Side-chain recognition in a minibinder against a YCII-related protein

The target was a bacterial YCII-related domain-containing protein.

Target sequence: MANYVLIYNDGKLPKTDAENEVIMAAWVKWFGDIGAALIDAGNPFGKSTAVATDGTVQAGAPSGLTGYTILSADSLDAATAWAKNCPHLSSGGIVEVYETLQVM

Starting binder sequence: DIKLTERQKRIHAQIMDPYVEERRGELSDEYLKAYGELKKLVDDNKLSKKNFKKLLKKYSKEEQPKITALFLIMMHLAKYWISADMVNQ

Predicted structure:
């Protein structure tokens, strides 16, 4: 059992209120299916910066990530199975799945 | 506390009510009661982490993780509509 971070990239924004309501209902269903394993439903990302080793600050992170969700799962395979049903994929986006590790 | 307009409260319920009703046969009586209480917090403009924590204490340890996930979903949806209205102004 570990926590997994699902990181979102790409995807199309809804063009209408009706599309937005359909998309949000799909997210509610997916979060609900995850149930008690849901740690953080997440948020879309807003503005970002990148900081280099020399302290230089650039506007906009080059990775272009758009949001996240955190869930618990028994394995990377189990977390990936959840990600396969994520509504972000239906919006044309990419979902990356990362195991978090307990570091001493 | 989360404050929603009456339109936002209707949209919140339009999304959440069918989700819960579709799963009614799978959900415990405690979960369904918790949904009713959380829905009242939304309707009364009192949805908050503080009020949720008070509510959660009334429920069994077995159901608390499931009810916590429900709260996270309902809070996320409520915050989404606030953010959408702020951008559109």
């Amino acid at each position: 059992m570990a926590n997994y971070v699902l990181i979102y990239n790409d995807g199309k924004l809804p063009k209408t209120d009706a599309e937005n309501e359909v998309i949000m209902a799909a997210w509610v269903k997916w979060f609900g299916d995850i149930g008690a394993a849901l740690i953080d439903a997440g948020n879309p990302f807003g503005k970002s910066t990148a900081v280099a080793t020399d302290g230089t600050v650039q506007a906009g992170a080059p990775s272009g990530l758009t949001g996240y969700t955190i869930l618990s799962a028994d394995s990377l395979d189990a977390a990936t199975a959840w990600a396969k049903n994520c509504p972000h994929l239906s919006s044309g986006g990419i979902v990356e799945v990362y195991e978090t590790l307990q570091v001493m | 506390d989360i404050k929603l307009t009456e339109r936002q409260k209707r949209i919140h319920a339009q999304i959440m009510d069918p989700y819960v009703e579709e799963r009614r046969g799978e959900l415990s009586d405690e979960y369904l009661k918790a949904y009713g209480e959380l829905k009242k917090l939304v309707d009364d403009n009192k949805l908050s982490k503080k009020n949720f924590k008070k509510l959660l204490k009334k429920y069994s340890k077995e159901e608390q993780p499931k009810i916590t996930a429900l709260f996270l979903i309902m809070m996320h949806l409520a915050k989404y509509w606030i953010s959408a209205d702020m951008v559109n102004q």

All structures and outcomes described here were computed predictions, and none was measured in an assay.

The first mutant carried A69N, and its predicted interaction with the target benefited greatly. In helix 4 of the binder, A69 had simply rested against the target's G35. Asparagine kept that contact and added hydrogen bonds to the backbone of the target's F31 and G35. A short side chain ending in an amide can satisfy exposed backbone groups near the end of a helix, as a methyl group cannot, which probably explained the gain. The edit was carried forward.

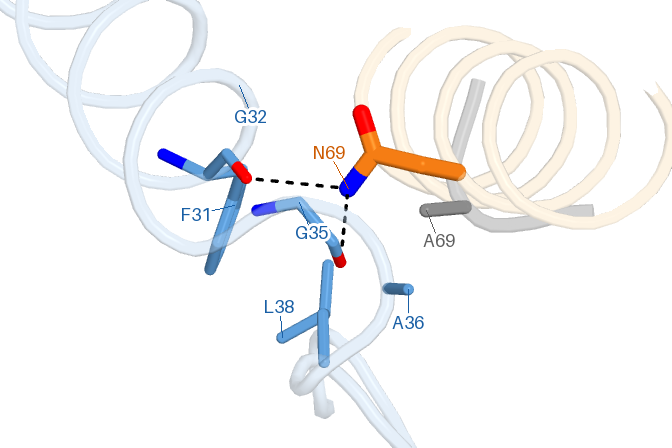
A69N is shown beside target residues F31 and G35, with the old side chain in gray, the new one in orange and the target's residues in blue. Here and below, any dashes link polar atoms that lie close in one sampled model; only those that persist from model to model count as bonds in the text.

Versus the best design so far, the Y80M+W81L mutant was predicted to be the stronger binder. In helix 4, Y80 had hydrogen-bonded to the target's N20 and leaned on N20 and M24, while W81 also lay against N20. Both replacements settled on the target's M24, and M80 reached W27 as well. Elsewhere, the binder's I15 and L77 gained contacts with the target's M24 and V28, respectively, and its K79 formed a hydrogen bond to N43. Slimmer aliphatic side chains may have seated the helix better on this hydrophobic patch, although neither edit was tested alone. Both were kept.

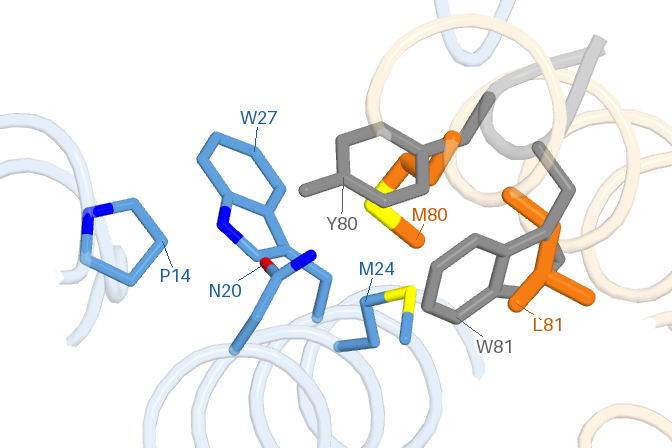
Y80M+W81L is shown with target residues N20, M24 and W27.

Under Y19E, predicted binding was worse than with the best design so far. The tyrosine, in helix 1 of the binder, had lain across the target's V28 and K29, whereas glutamate found no lasting partner. The binder's R23 no longer sat near the like charge of K29, but any relief was apparently outweighed by losing the ring's cover of a nonpolar surface. Y19 stayed.

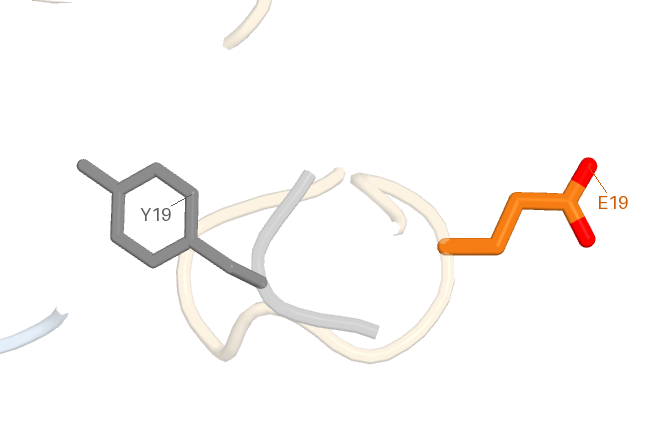
Y19E is shown with the old binder laid onto the new pose and no target residue close enough to be drawn.

After P65Y+M80I, modelled binding was far worse than that of the best design so far. In helix 4, P65 had only grazed the target's A36, and tyrosine pressed against it. I80 kept the target's M24 but exchanged W27 for P44, and the binder's L77 lost its contact with the target's V28. Either the bulky ring or the branched isoleucine could have unsettled the helix, and neither edit was retained.

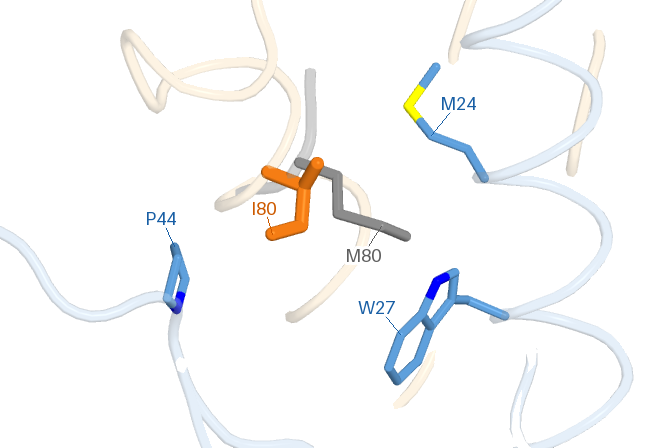
M80I is shown with target residues M24, W27 and P44.

With R23Q+H76Y, the computed interaction was essentially unaffected, and the best design so far stood. Glutamine removed a positive charge in helix 1 from the vicinity of the target's K29 and made no steady contact itself. In helix 4, tyrosine preserved the histidine's packing against the target's F31 and A41 and added W27, while the binder's M80 shifted from W27 to P44. One binder residue thus took over W27 from another, perhaps with little net gain.

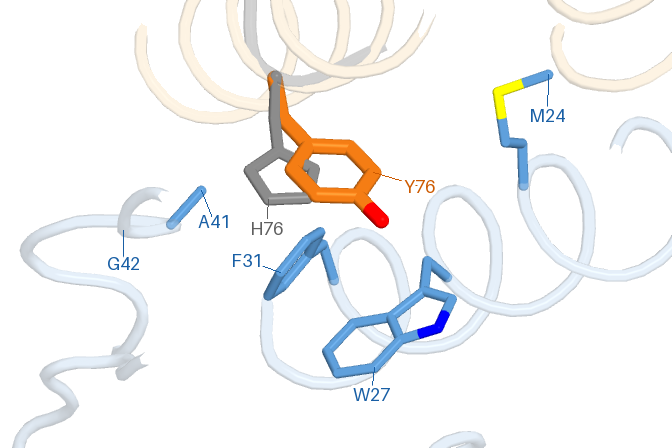
H76Y is shown with target residues W27, F31 and A41.

Versus the best design so far, M80Q+L81I was expected to bind about equally well. Both helix 4 positions still touched the target's M24, although Q80 gave up W27 and the binder's I15 lost the target's V28. Glutamine is close to methionine in length, and its methylene groups may have supplied enough of the same packing. The pair was not adopted.

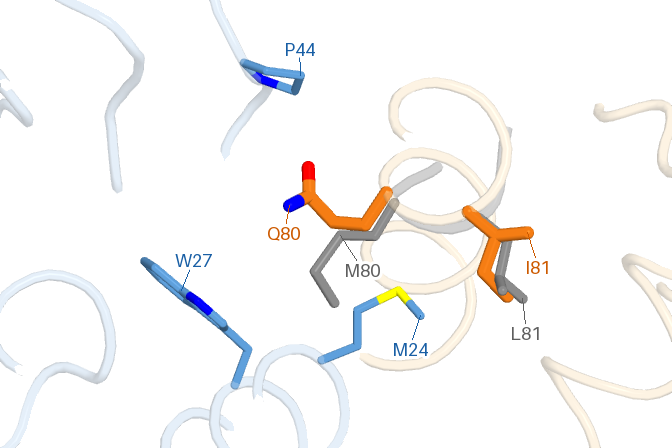
M80Q+L81I is shown with target residues M24, W27 and P44.

Under L72F, binding was predicted to be worse than with the best design so far. Leucine and phenylalanine at this helix 4 position both lay against the target's L38, so the contacts did not explain the decline. The larger, flat ring may simply have fitted less well. Leucine was retained.

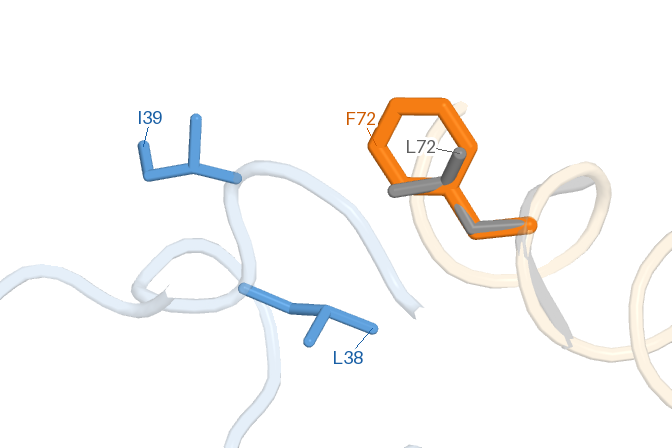
L72F is shown with target residues L38 and I39.

After P65I+N69L, computed binding fell far below that of the best design so far. In helix 4, P65 had brushed the target's A36, and N69 had hydrogen-bonded to the backbone of F31 and G35. The mutant could not be placed reliably on the target, so its contacts were unknown. A leucine side chain cannot make those hydrogen bonds, a plausible cause, though the edit at 65 could have contributed. Both edits were dropped.

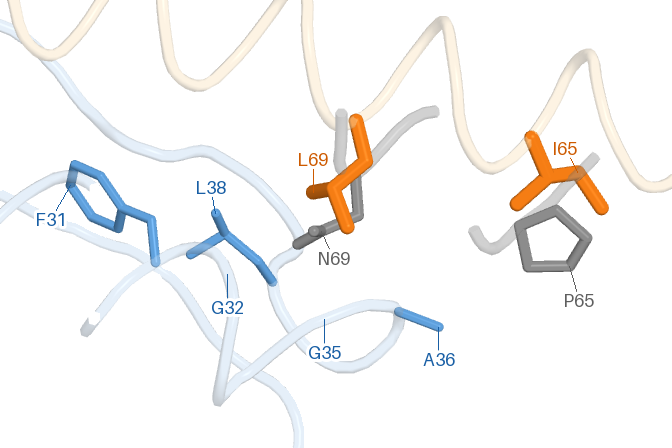
P65I+N69L is shown with target residues F31, G35 and A36.

The modelled interaction between the target and the P65V+H76F mutant was about the same as for the best design so far. In helix 4, valine made fuller contact with the target's A36 than proline had, and phenylalanine added the target's W27 to the histidine's partners, F31 and A41. Position 76 therefore seemed to accept different aromatic rings, with no need for histidine's polar atoms. Neither edit was carried forward.

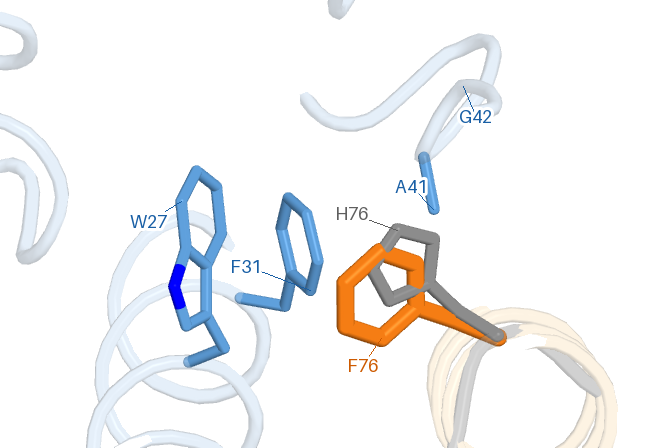
H76F is shown with target residues W27, F31 and A41.

Versus the best design so far, P65W+K79N was predicted to be much the weaker binder. In helix 4, tryptophan lay against the target's A36, which proline had scarcely reached, and N79 hydrogen-bonded to the target's N43 as lysine had. The binder's H76 even gained a hydrogen bond to the backbone of the target's G42, so the contacts did not account for the loss. Together with the earlier tyrosine mutant, the result suggested that large rings fitted poorly at 65, but neither ring was tested alone. The pair was discarded.

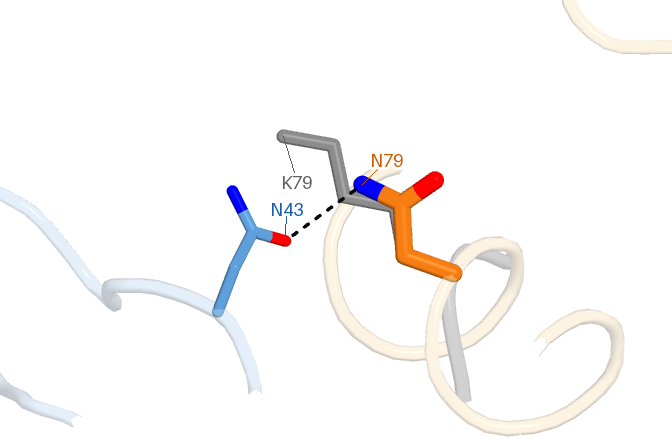
K79N is shown with target residue N43.

Under I73V+H76F, predicted binding was essentially unchanged from the best design so far. Valine, one carbon smaller than isoleucine, still reached the target's V28 and F31 from helix 4, and F76 again added W27 to F31 and A41. The binder's R23 also moved clear of the target's positively charged K29. The hydrophobic centre of the interface appeared to tolerate this modest reshaping, but the edits were not kept.

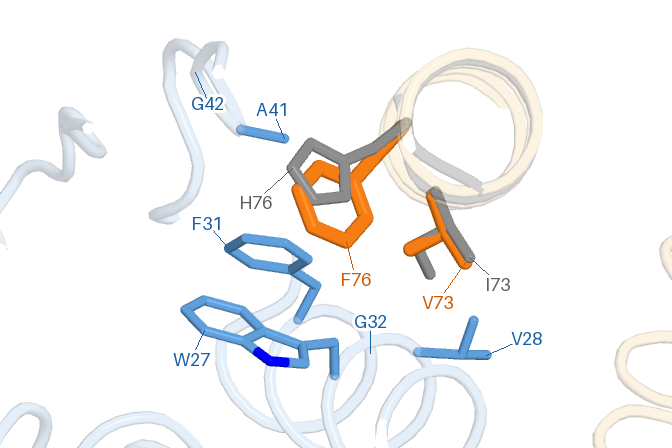
I73V+H76F is shown with target residues W27, V28, F31 and A41.

After D1S+H12F, expected binding was on par with that of the best design so far. Position 1, at the binder's amino terminus, and position 12, in helix 1, had no persistent contact with the target before or after, which probably explained the indifference. The design was left as it was.

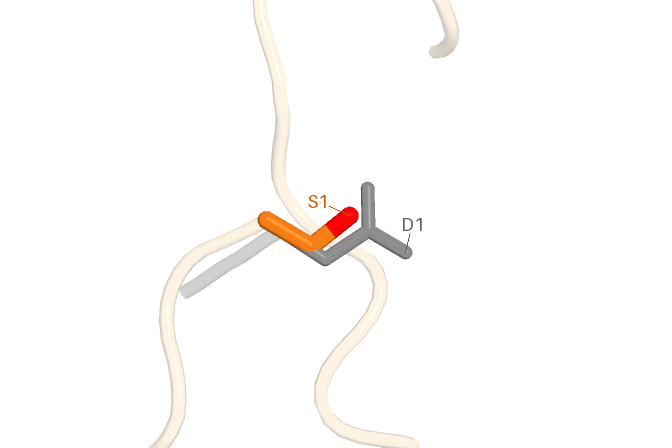
D1S is shown with no target residue close enough to be drawn.

With I15W+I73Q, the predicted interaction suffered severely relative to the best design so far. I15 in helix 1 had covered the target's M24, A25 and V28, and I73 in helix 4 had covered V28 and F31. No trustworthy arrangement of the mutant complex emerged. Tryptophan may have been too large for its site, or glutamine too polar for a hydrophobic one, and the two effects could not be separated. Both isoleucines stayed.

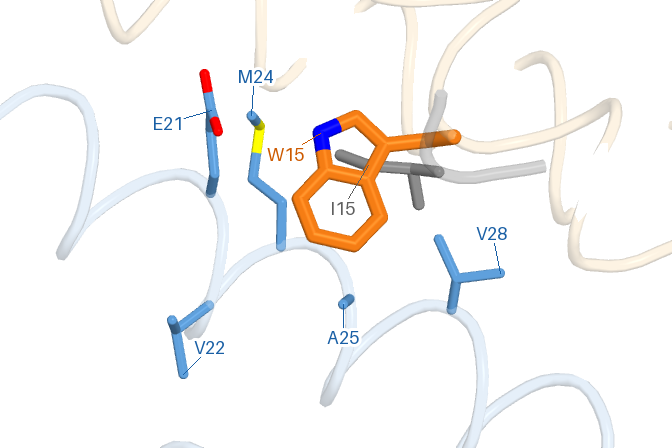
I15W is shown with target residues M24, A25 and V28.

Versus the best design so far, the N69I mutant was computed to be the weaker binder. Isoleucine, in helix 4, touched the target's G35 and A36 but forfeited the asparagine's hydrogen bonds to the backbone of F31 and G35. As a single edit, it supported the inference from alanine and leucine that nonpolar packing was a poor substitute for hydrogen bonding here. N69 was retained.

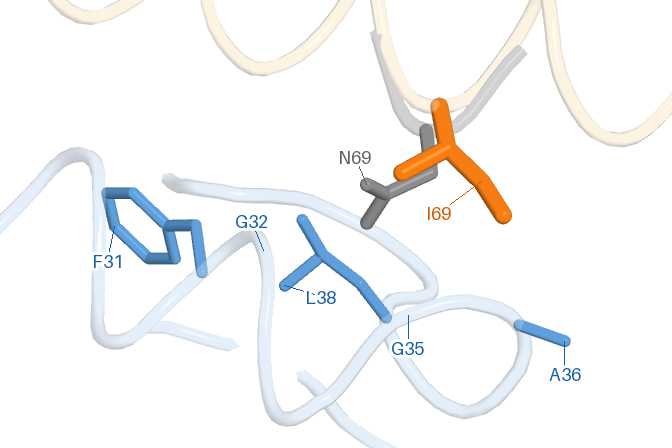
N69I is shown with target residues F31, G35 and A36.

Under Q14R+S83F, modelled binding was better than with the best design so far. Q14 in helix 1 had lacked a steady partner, whereas arginine formed a salt bridge with the target's E21. In helix 4, S83 had hardly met the target's P44, and phenylalanine packed against it, as aromatic rings often do with proline. The binder's M80 also moved from W27 to P44. The charge pair, the ring or both could have produced the gain, and the edits were carried forward together.

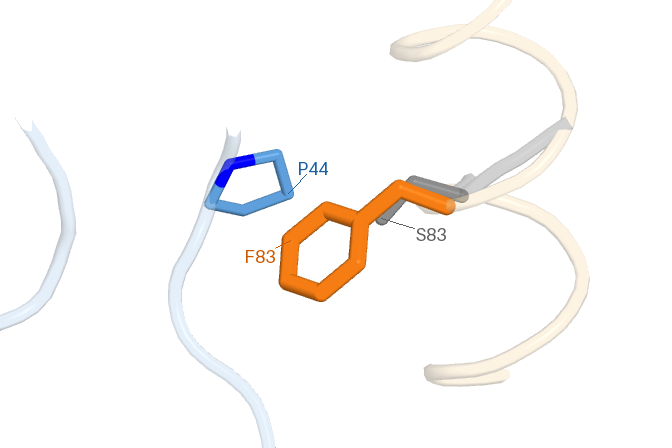
S83F is shown with target residue P44.

After R23S+A84Y, predicted binding was level with that of the best design so far. Serine in helix 1 gave up the arginine's glancing contact with the target's D33. In helix 4, where alanine had just skimmed the target's N20, tyrosine lay against P14, D17 and N20 and hydrogen-bonded to D17 and to the backbone of T16 and D17. These added contacts left the flat result unexplained, although the cost of stripping water from polar groups may have offset them. Neither edit was adopted.

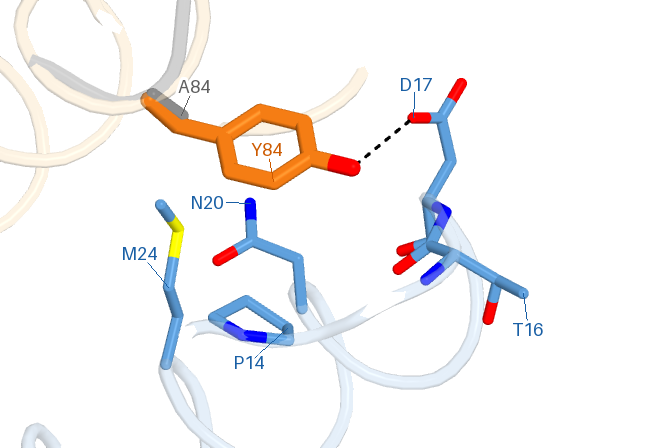
A84Y is shown with target residues P14, T16, D17 and N20.

The best design overall combined Q14R+A69N+Y80M+W81L+S83F. It was predicted to bind far better than the starting design, and its interface was modelled with confidence.

Final binder sequence: DIKLTERQKRIHARIMDPYVEERRGELSDEYLKAYGELKKLVDDNKLSKKNFKKLLKKYSKEEQPKITNLFLIMMHLAKMLIFADMVNQ

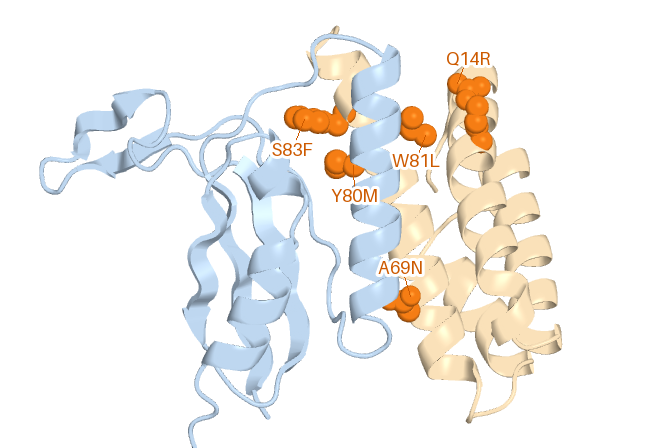
The whole final complex is shown with the target in pale blue, the binder in pale orange and the side chains that differ from the start as orange spheres.

The predictions favored a binder whose helices 1 and 4 covered the target's M24, V28 and F31 with well-fitting, largely nonpolar side chains. Binder residues I15, M16, I73, L77, M80 and L81 supplied the aliphatic surface, together with a tyrosine at 19 and a ring at 76, where histidine, phenylalanine and tyrosine all served. Beside this core, the clearest preference was for asparagine at 69, hydrogen-bonded to the target's backbone. Around the rim, the favored binder paired R7 and R14 with the target's D17 and E21, and set K79 against N43, L72 against L38 and F83 against P44.

The predictions disfavored glutamate at binder position 19, phenylalanine at 72 and nonpolar side chains at 69. Evidence from paired edits alone also cautioned against large rings at 15 or 65, glutamine at 73, asparagine at 79 and isoleucine at 80. Mutants with extra contacts at 76 or 84 brought no predicted advantage, so matching each side chain to the local shape and chemistry appeared to matter more than enlarging the interface.